The starting design is an antibody Fv that sits across a mostly helical face of a TetR-family regulatory protein from Mycobacterium. All structures and binding outcomes here come from prediction rather than measurement.

Target: MCLRVNDGPLVRDALEDRQALRRDRLIAAGVQLLGDERGPAVTVRAVCRKAGLTERYFYESFADRDEFVRAVYDDVCTRAMSTLMSATTPGRPSSGSSR

Starting design: VH: QVQLVQSGAEVKKPGSSVKVSCKASGGTFNTRPISWVRQAPGQGLEWMGWIHPYSGRTNYAQKFQGRVIITADESSNTAYMELNSLKSEDTAVYYCAKEPQLEDDSDDNDITLTFDIWGQGTMVTVSS VL: DIVLTQTPLSLPVSLGDQASISCRSSQSLVDSNGNNLLHWYLQKPGQSPKLLIYKASNRASGVPDRFSGSGSGTDFTLKISRVEAEDLGVYFCSQDLSLSNVTFGAGTKLELK

Folding the sequences together gives this model.
Amino acid sequence: MCLRVNDGPLVRDALEDRQALRRDRLIAAGVQLLGDERGPAVTVRAVCRKAGLTERYFYESFADRDEFVRAVYDDVCTRAMSTLMSATTPGRPSSGSSR
Amino acid sequence: QVQLVQSGAEVKKPGSSVKVSCKASGGTFNTRPISWVRQAPGQGLEWMGWIHPYSGRTNYAQKFQGRVIITADESSNTAYMELNSLKSEDTAVYYCAKEPQLEDDSDDNDITLTFDIWGQGTMVTVSS
Amino acid sequence: DIVLTQTPLSLPVSLGDQASISCRSSQSLVDSNGNNLLHWYLQKPGQSPKLLIYKASNRASGVPDRFSGSGSGTDFTLKISRVEAEDLGVYFCSQDLSLSNVTFGAGTKLELK
């Protein structure tokens, strides 16, 4: 089910900025692994290898694999809902292209 | 191996804006930041900011805060840098750059903004 | 901003010489893991910069072993054991201790006498 889970607090200091970017890389890596039917199983190690991060940084953002997978699905659902809402919004100038 | 190809040179008047594109091919576009770095003629390198293309998160150098907008379009694997209110001092080559796409097994792998992959550069000339 | 001061700004050499370039930081570049977040680039005339050394001492892929990096904290050195013609150009140090404050040194031009 597409439920929003992004009510966490905003992160402000320099350490929190690097943590936020690590989380972004983990989520993006998870999306790629889940979308690859023939790829490796979605494990903490596989995600961290794809993200280029040591495994301790996984546990900085997620308690376990199951929490991570739920966060990935929630993120995909949120993006899909945003795409649907954008497609129904009229009157956007396109970027210029000449054919 | 990822490659970064940038849009062509531009000549602009003071007070106008420029938007430079950077298209990635041959590798993963959206999991790692893309940075913009400029170089005025005969001068050094100046970091402008980065974007994480998947999340849309950005950071800008304080000097460019309020004048630069960095965006990404995942559907076309393209990042953009828009610089507003151009001045003659903004005449420079603008580069996009990306950290290595390596699946390294090092125990201390972390975010680093080490620019291993660079676009070819886009000359932007601002003159009256 | 973290200021990186490179010395010298110009380094005339003969081919086969050893060369040494200094980068001094206005504050420590050691992160919470003990890594020195200082990187070295070479830019040849008319080309994009090329990564040589990351995290003070690690050679990037394809970089010859005549290049070595050393130092910690605020003082860093790039050494070239035997300068070749392909090594000529401008060398930049860079730091990313803060993701909102990436800075470069002013550069050191390695050129023939």

Numbering is sequential along each chain. Binder residues are marked heavy or light; all others belong to the target. Heavy CDR1 and CDR2 lie along the helix bearing Leu21, Asp24 and Arg25, while heavy CDR3 and the light chain meet Arg18, Arg22 and Tyr57. This design is our first reference, the best so far against which each round is judged.

## Round 1

With heavy P53T, heavy E99F and light S98T, predicted affinity is lower than the reference's. Heavy Glu99 forms a salt bridge with Arg25, whereas phenylalanine only grazes Leu21. Light Thr98 gains contact with Ala14, and heavy position 53 stays off the target. Losing the charge pair is a plausible cause, though contacts elsewhere also disappear.

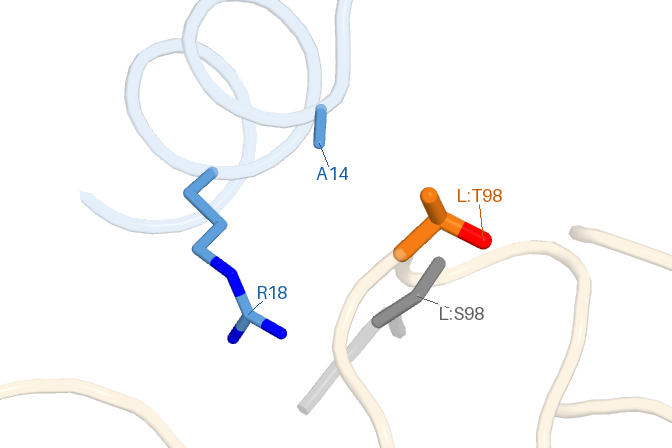
Light S98T near target Ala14 and Arg18, with the old side chain gray, the new one orange and target residues blue. Each close-up shows one of several predicted models, with close polar atoms joined by dashes; the text counts only contacts that most of the models share.

## Round 2

The modelled interaction loses strength with heavy T28V, S106A and D110R. The first two positions remain peripheral. Heavy Asp110 pairs with Arg22 and hydrogen bonds to Tyr57; arginine still rests against Tyr57 but makes neither bond. A positive charge probably suits this arginine-rich patch poorly.

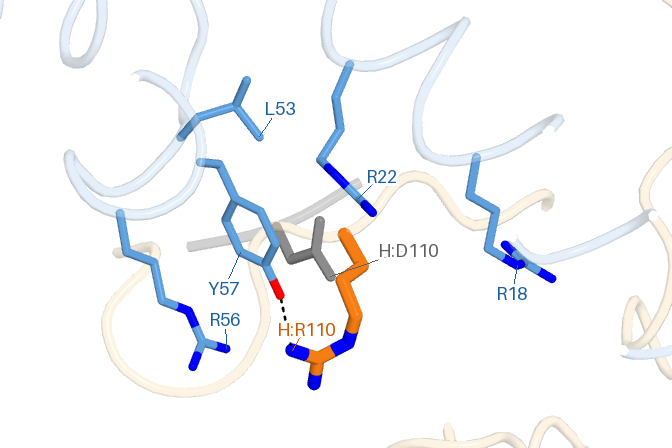
Heavy D110R among target Arg18, Arg22, Arg56 and Tyr57.

## Round 3

The form carrying heavy P33I, heavy D110N and light L99R is predicted to grip far less tightly. It has no reliable placement, so we can only reason from the old contacts. Heavy Asp110 gives up the charge that pairs with Arg22, light Leu99 becomes positive beside Arg18, and heavy Pro33 becomes bulkier against Leu21. Any of these could contribute.

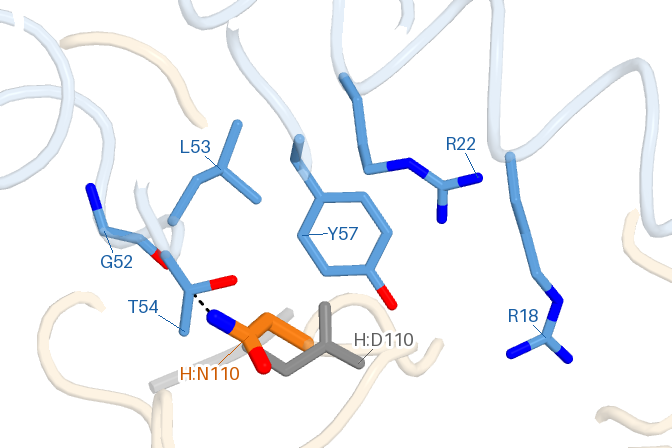
Heavy D110N with target Arg18, Arg22 and Tyr57.

## Round 4

Here is the result for heavy R32Y and Y54R: the variant is predicted to bind better. Heavy Arg32 lies against Arg25, positive beside positive. Tyrosine keeps that contact without the repulsion and hydrogen bonds to the Gly52 backbone. Heavy Arg54 gains a salt bridge to Asp75, but loses tyrosine's contact with Ile27 and brings its charge near Arg79. Relief at Arg25 may explain the gain, although neither edit is tested alone. Both enter the new reference.

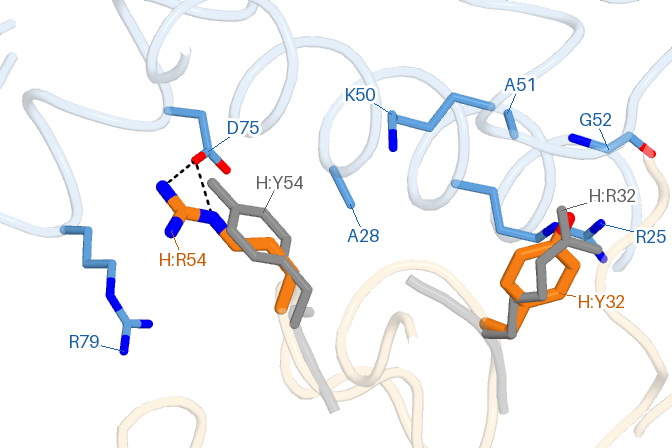
Heavy Y54R and R32Y with target Arg25, Gly52, Asp75 and Arg79.

## Round 5

Light N33V, L37G and D96Y together lower predicted affinity sharply, leaving the binding position uncertain. In the reference, light Asn33 hydrogen bonds to Tyr57, light Asp96 pairs with Arg18, and light Leu37 brushes that same arginine. Valine and tyrosine cannot reproduce the hydrogen bond and charge pair, respectively, and glycine may loosen the loop.

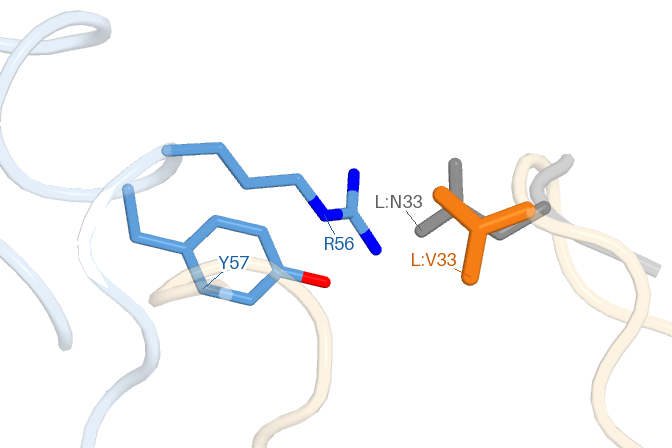
Light N33V laid onto the reference pose, beside target Arg56 and Tyr57.

## Round 6

With heavy P33W, N59K and D107T, computed affinity falls far below the reference's. Heavy Trp33 extends proline's Leu21 contact to Arg25, heavy Lys59 adds a salt bridge to Asp17, and heavy position 107 still skims Thr54. These contacts do not explain the drop. Tryptophan may be too large here, or the added net positive charge may be unwelcome.

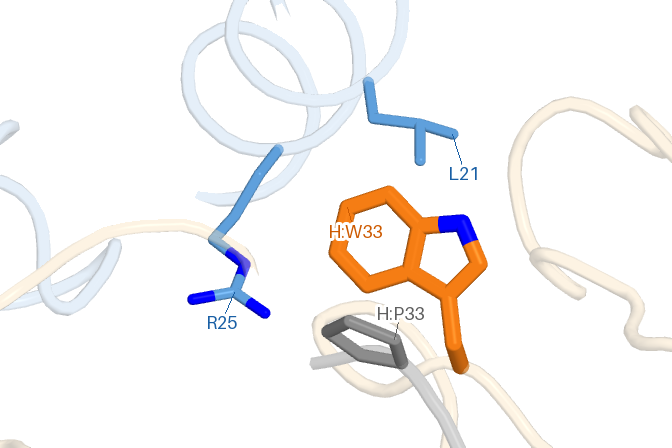
Heavy P33W beside target Leu21 and Arg25.

## Round 7

Under heavy H52Y, heavy R57Q and light L99P, the predicted interaction loses a great deal of strength. No dependable pose emerges. Glutamine cannot keep heavy Arg57's salt bridge to Asp24, and proline may distort the loop where light Leu99 meets Arg18 and Leu21. Heavy His52, lying against Leu21 and Asp24, also grows larger. The effects cannot be separated.

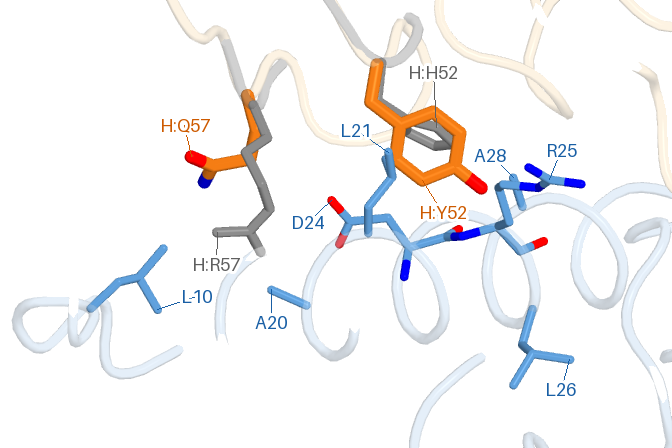
Heavy H52Y and R57Q laid onto the reference pose, near target Ala20, Leu21, Asp24 and Arg25.

## Round 8

The form with heavy P33T, heavy Q101E and light N33D is expected to grip more tightly. Light Asp33 keeps asparagine's hydrogen bond to Tyr57 and adds a salt bridge to Arg56, supplying charge with little change in shape. Heavy Thr33 preserves the Leu21 contact. Heavy Glu101 makes no lasting contact, though nearby heavy Glu103 now pairs with Lys50. Extra negative charge plausibly helps on this basic surface, and all three edits join the reference.

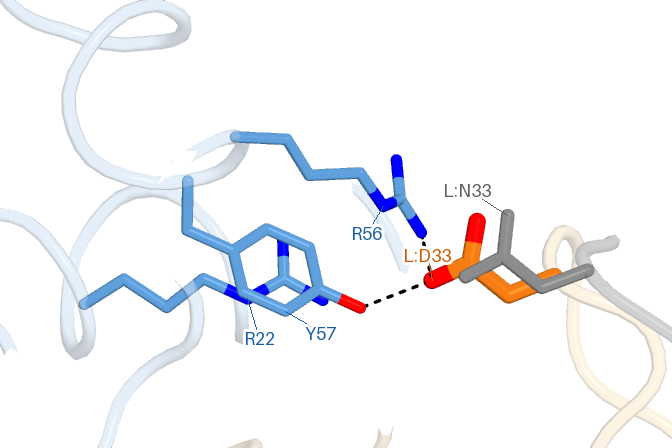
Light N33D with target Arg22, Arg56 and Tyr57.

## Round 9

For heavy H52Y, light S32R and light D96E, the prediction is about the same binding, so the reference stands. Heavy Tyr52 keeps histidine's contacts and reaches Arg25, which suggests it was not the sole problem in round 7. Light Glu96 preserves the salt bridge to Arg18. Light Arg32 finds Glu60 but approaches Arg22 and Arg56, so attraction and repulsion may cancel.

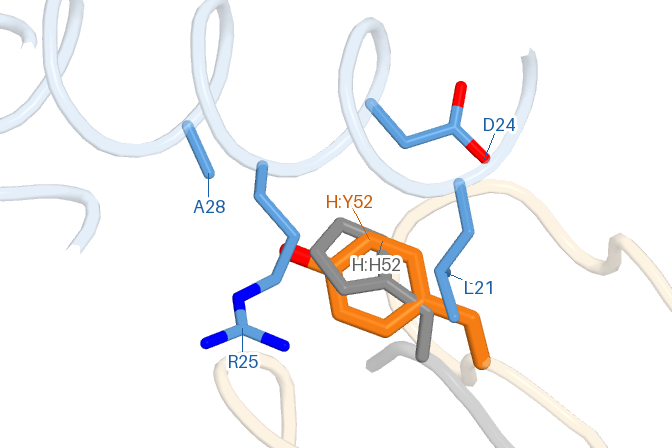
Heavy H52Y with target Leu21, Asp24, Arg25 and Ala28.

## Round 10

Heavy T28E, heavy D110W and light Q27M cut predicted affinity steeply. Heavy Trp110 spreads over Arg18, Arg22 and Tyr57 but gives up aspartate's salt bridge and hydrogen bond. Heavy Glu28 adds a hydrogen bond to Gln32, and light position 27 stays clear of the target. Every variant that replaces heavy Asp110 fares worse, pointing to its charge, though other edits always accompany it.

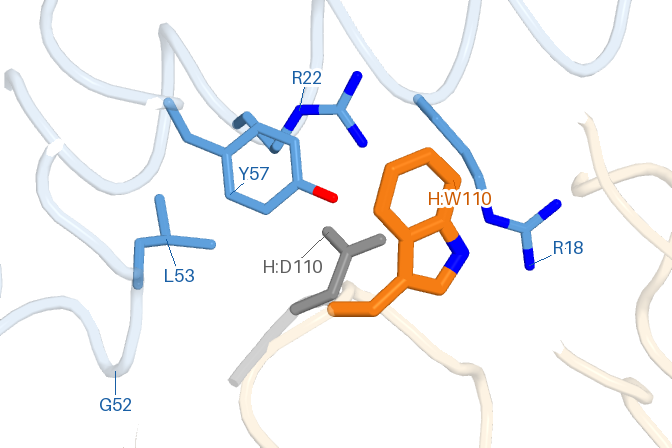
Heavy D110W among target Arg18, Arg22 and Tyr57.

## Round 11

With heavy S55A and light S100L, affinity seems lower in the model. Heavy Ala55 still touches Asp24 but lacks the hydroxyl through which serine bonds to it. Light Leu100 makes fuller contact with Asp17, yet a hydrocarbon offers little to a carboxylate. Both edits put nonpolar groups beside acids, which may account for the loss.

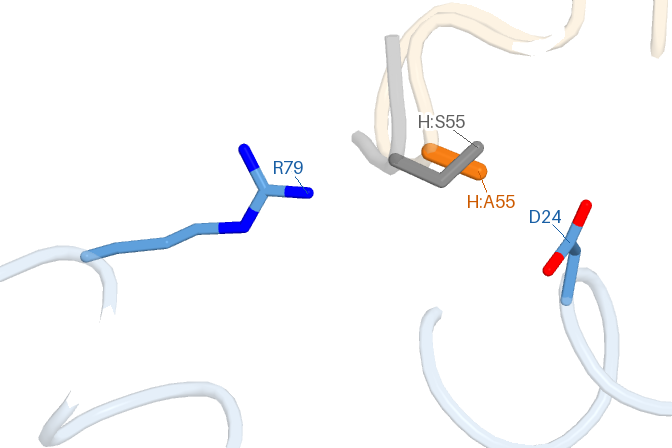
Heavy S55A with target Asp24 and Arg79.

## Round 12

The modelled interaction keeps roughly its strength with heavy R54H and L102Y, and neither is kept. Heavy His54 retains contact with Ala28, Val31 and Arg79 and hydrogen bonds to Asp75 and Arg79. Losing arginine's salt bridge may be balanced by losing its repulsion. Heavy position 102 remains at the fringe, near Arg49 and Gly52.

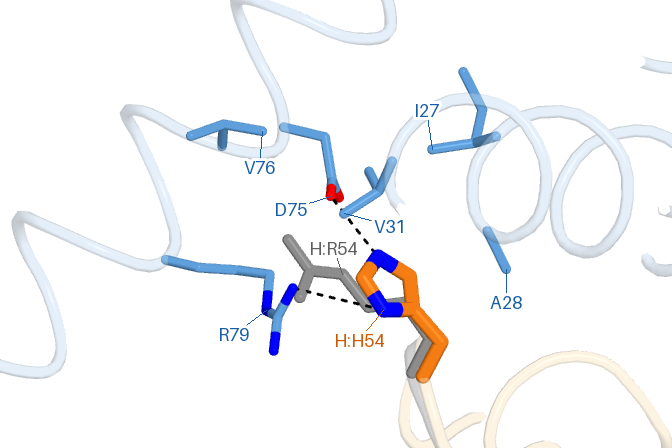
Heavy R54H with target Ala28, Val31, Asp75 and Arg79.

## Round 13

The form with heavy T28Q, heavy T31Y and light L99W is predicted to grip about as tightly, leaving the reference unchanged. Heavy Gln28 hydrogen bonds to Gln32, heavy Tyr31 lies against Ala28 and Gln32, and light Trp99 keeps leucine's partners. The pose shifts, however: heavy Tyr32 loses its bonds to the target backbone and heavy Thr33 leaves Leu21. New contacts apparently just replace old ones.

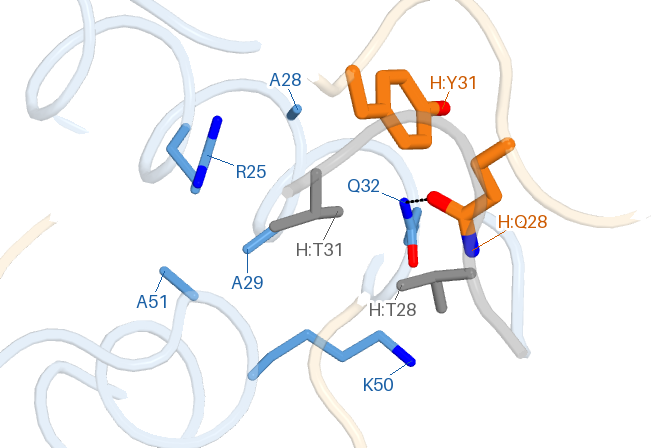
Heavy T31Y and T28Q with target Arg25, Ala28 and Gln32.

## Round 14

For heavy R54Y, heavy T114G and light N101S, the prediction is better binding, and all three are carried forward. The restored heavy Tyr54 regains Ile27, lies against Ala28 and Val31, and hydrogen bonds to Asp75 without placing a charge beside Arg79. The other edited positions make no regular target contact, though indirect effects are possible. In hindsight, heavy R32Y looks the likelier source of round 4's gain.

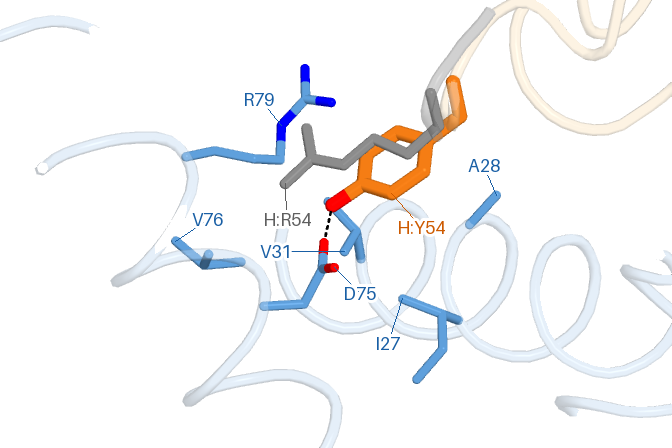
Heavy R54Y with target Ile27, Ala28, Val31, Asp75 and Arg79.

## Round 15

Heavy Y32L, heavy I111L and light L99I lower predicted affinity by a wide margin. Heavy Leu32 only grazes Arg25 and Ala51, and tyrosine's hydrogen bonds to the Lys50 and Gly52 backbone vanish. Heavy Leu111 and light Ile99 keep their predecessors' contacts, adding Leu53 and Asp17 respectively. The lost tyrosine is the clearest suspect, although heavy CDR3 also loses bonds to Arg49 and Thr54.

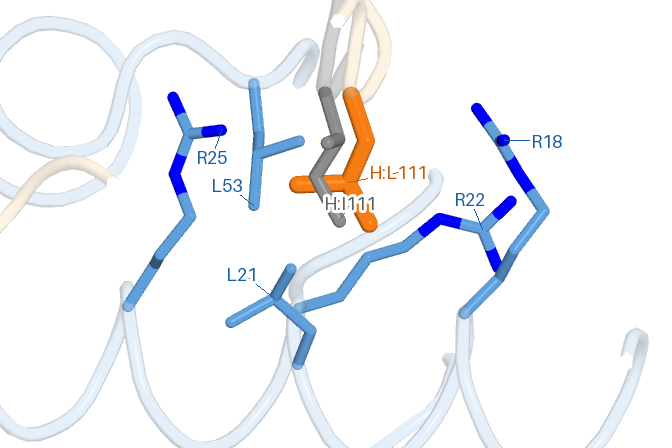
Heavy I111L among target Arg18, Leu21, Arg22, Arg25 and Leu53.

## What the target wants

The best design comes from round 14 and is predicted to bind far better than the start, with a confidently modelled interface. It carries heavy R32Y, P33T, Q101E and T114G, plus light N33D and N101S.

Final design: VH: QVQLVQSGAEVKKPGSSVKVSCKASGGTFNTYTISWVRQAPGQGLEWMGWIHPYSGRTNYAQKFQGRVIITADESSNTAYMELNSLKSEDTAVYYCAKEPELEDDSDDNDITLGFDIWGQGTMVTVSS VL: DIVLTQTPLSLPVSLGDQASISCRSSQSLVDSDGNNLLHWYLQKPGQSPKLLIYKASNRASGVPDRFSGSGSGTDFTLKISRVEAEDLGVYFCSQDLSLSSVTFGAGTKLELK

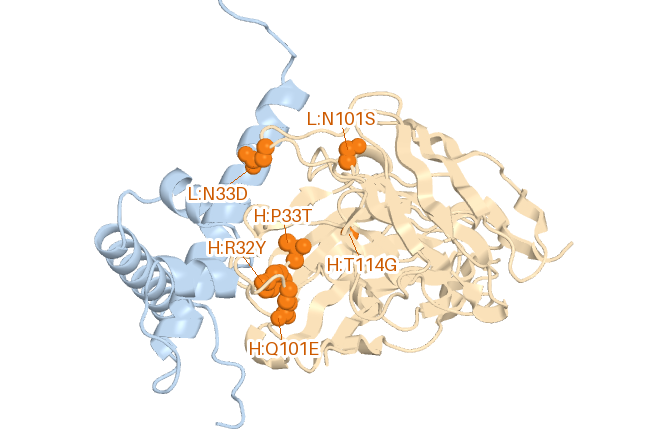
The final complex, with the target pale blue, the binder pale orange and side chains that differ from the start as orange spheres.

The predictions favor acids facing the target's arginines: heavy Asp110 at Arg22, heavy Glu99 at Arg25, light Asp33 at Arg56, and aspartate or glutamate at light 96 near Arg18. Asp24 is the opposite case, suited by positive heavy Arg57 and the hydroxyl of heavy Ser55.

Around Leu21, they favor a compact residue at heavy 33, with nonpolar contact from heavy Trp50, heavy Ile111 and light Leu99. Tyrosine suits heavy 32 and 54, where a ring can lie against the surface while a hydroxyl makes hydrogen bonds.

They argue against placing positive charge beside target arginines, or trading salt bridges and hydrogen bonds for nonpolar contact. Because edits always come in groups, these preferences remain inferences about any single position.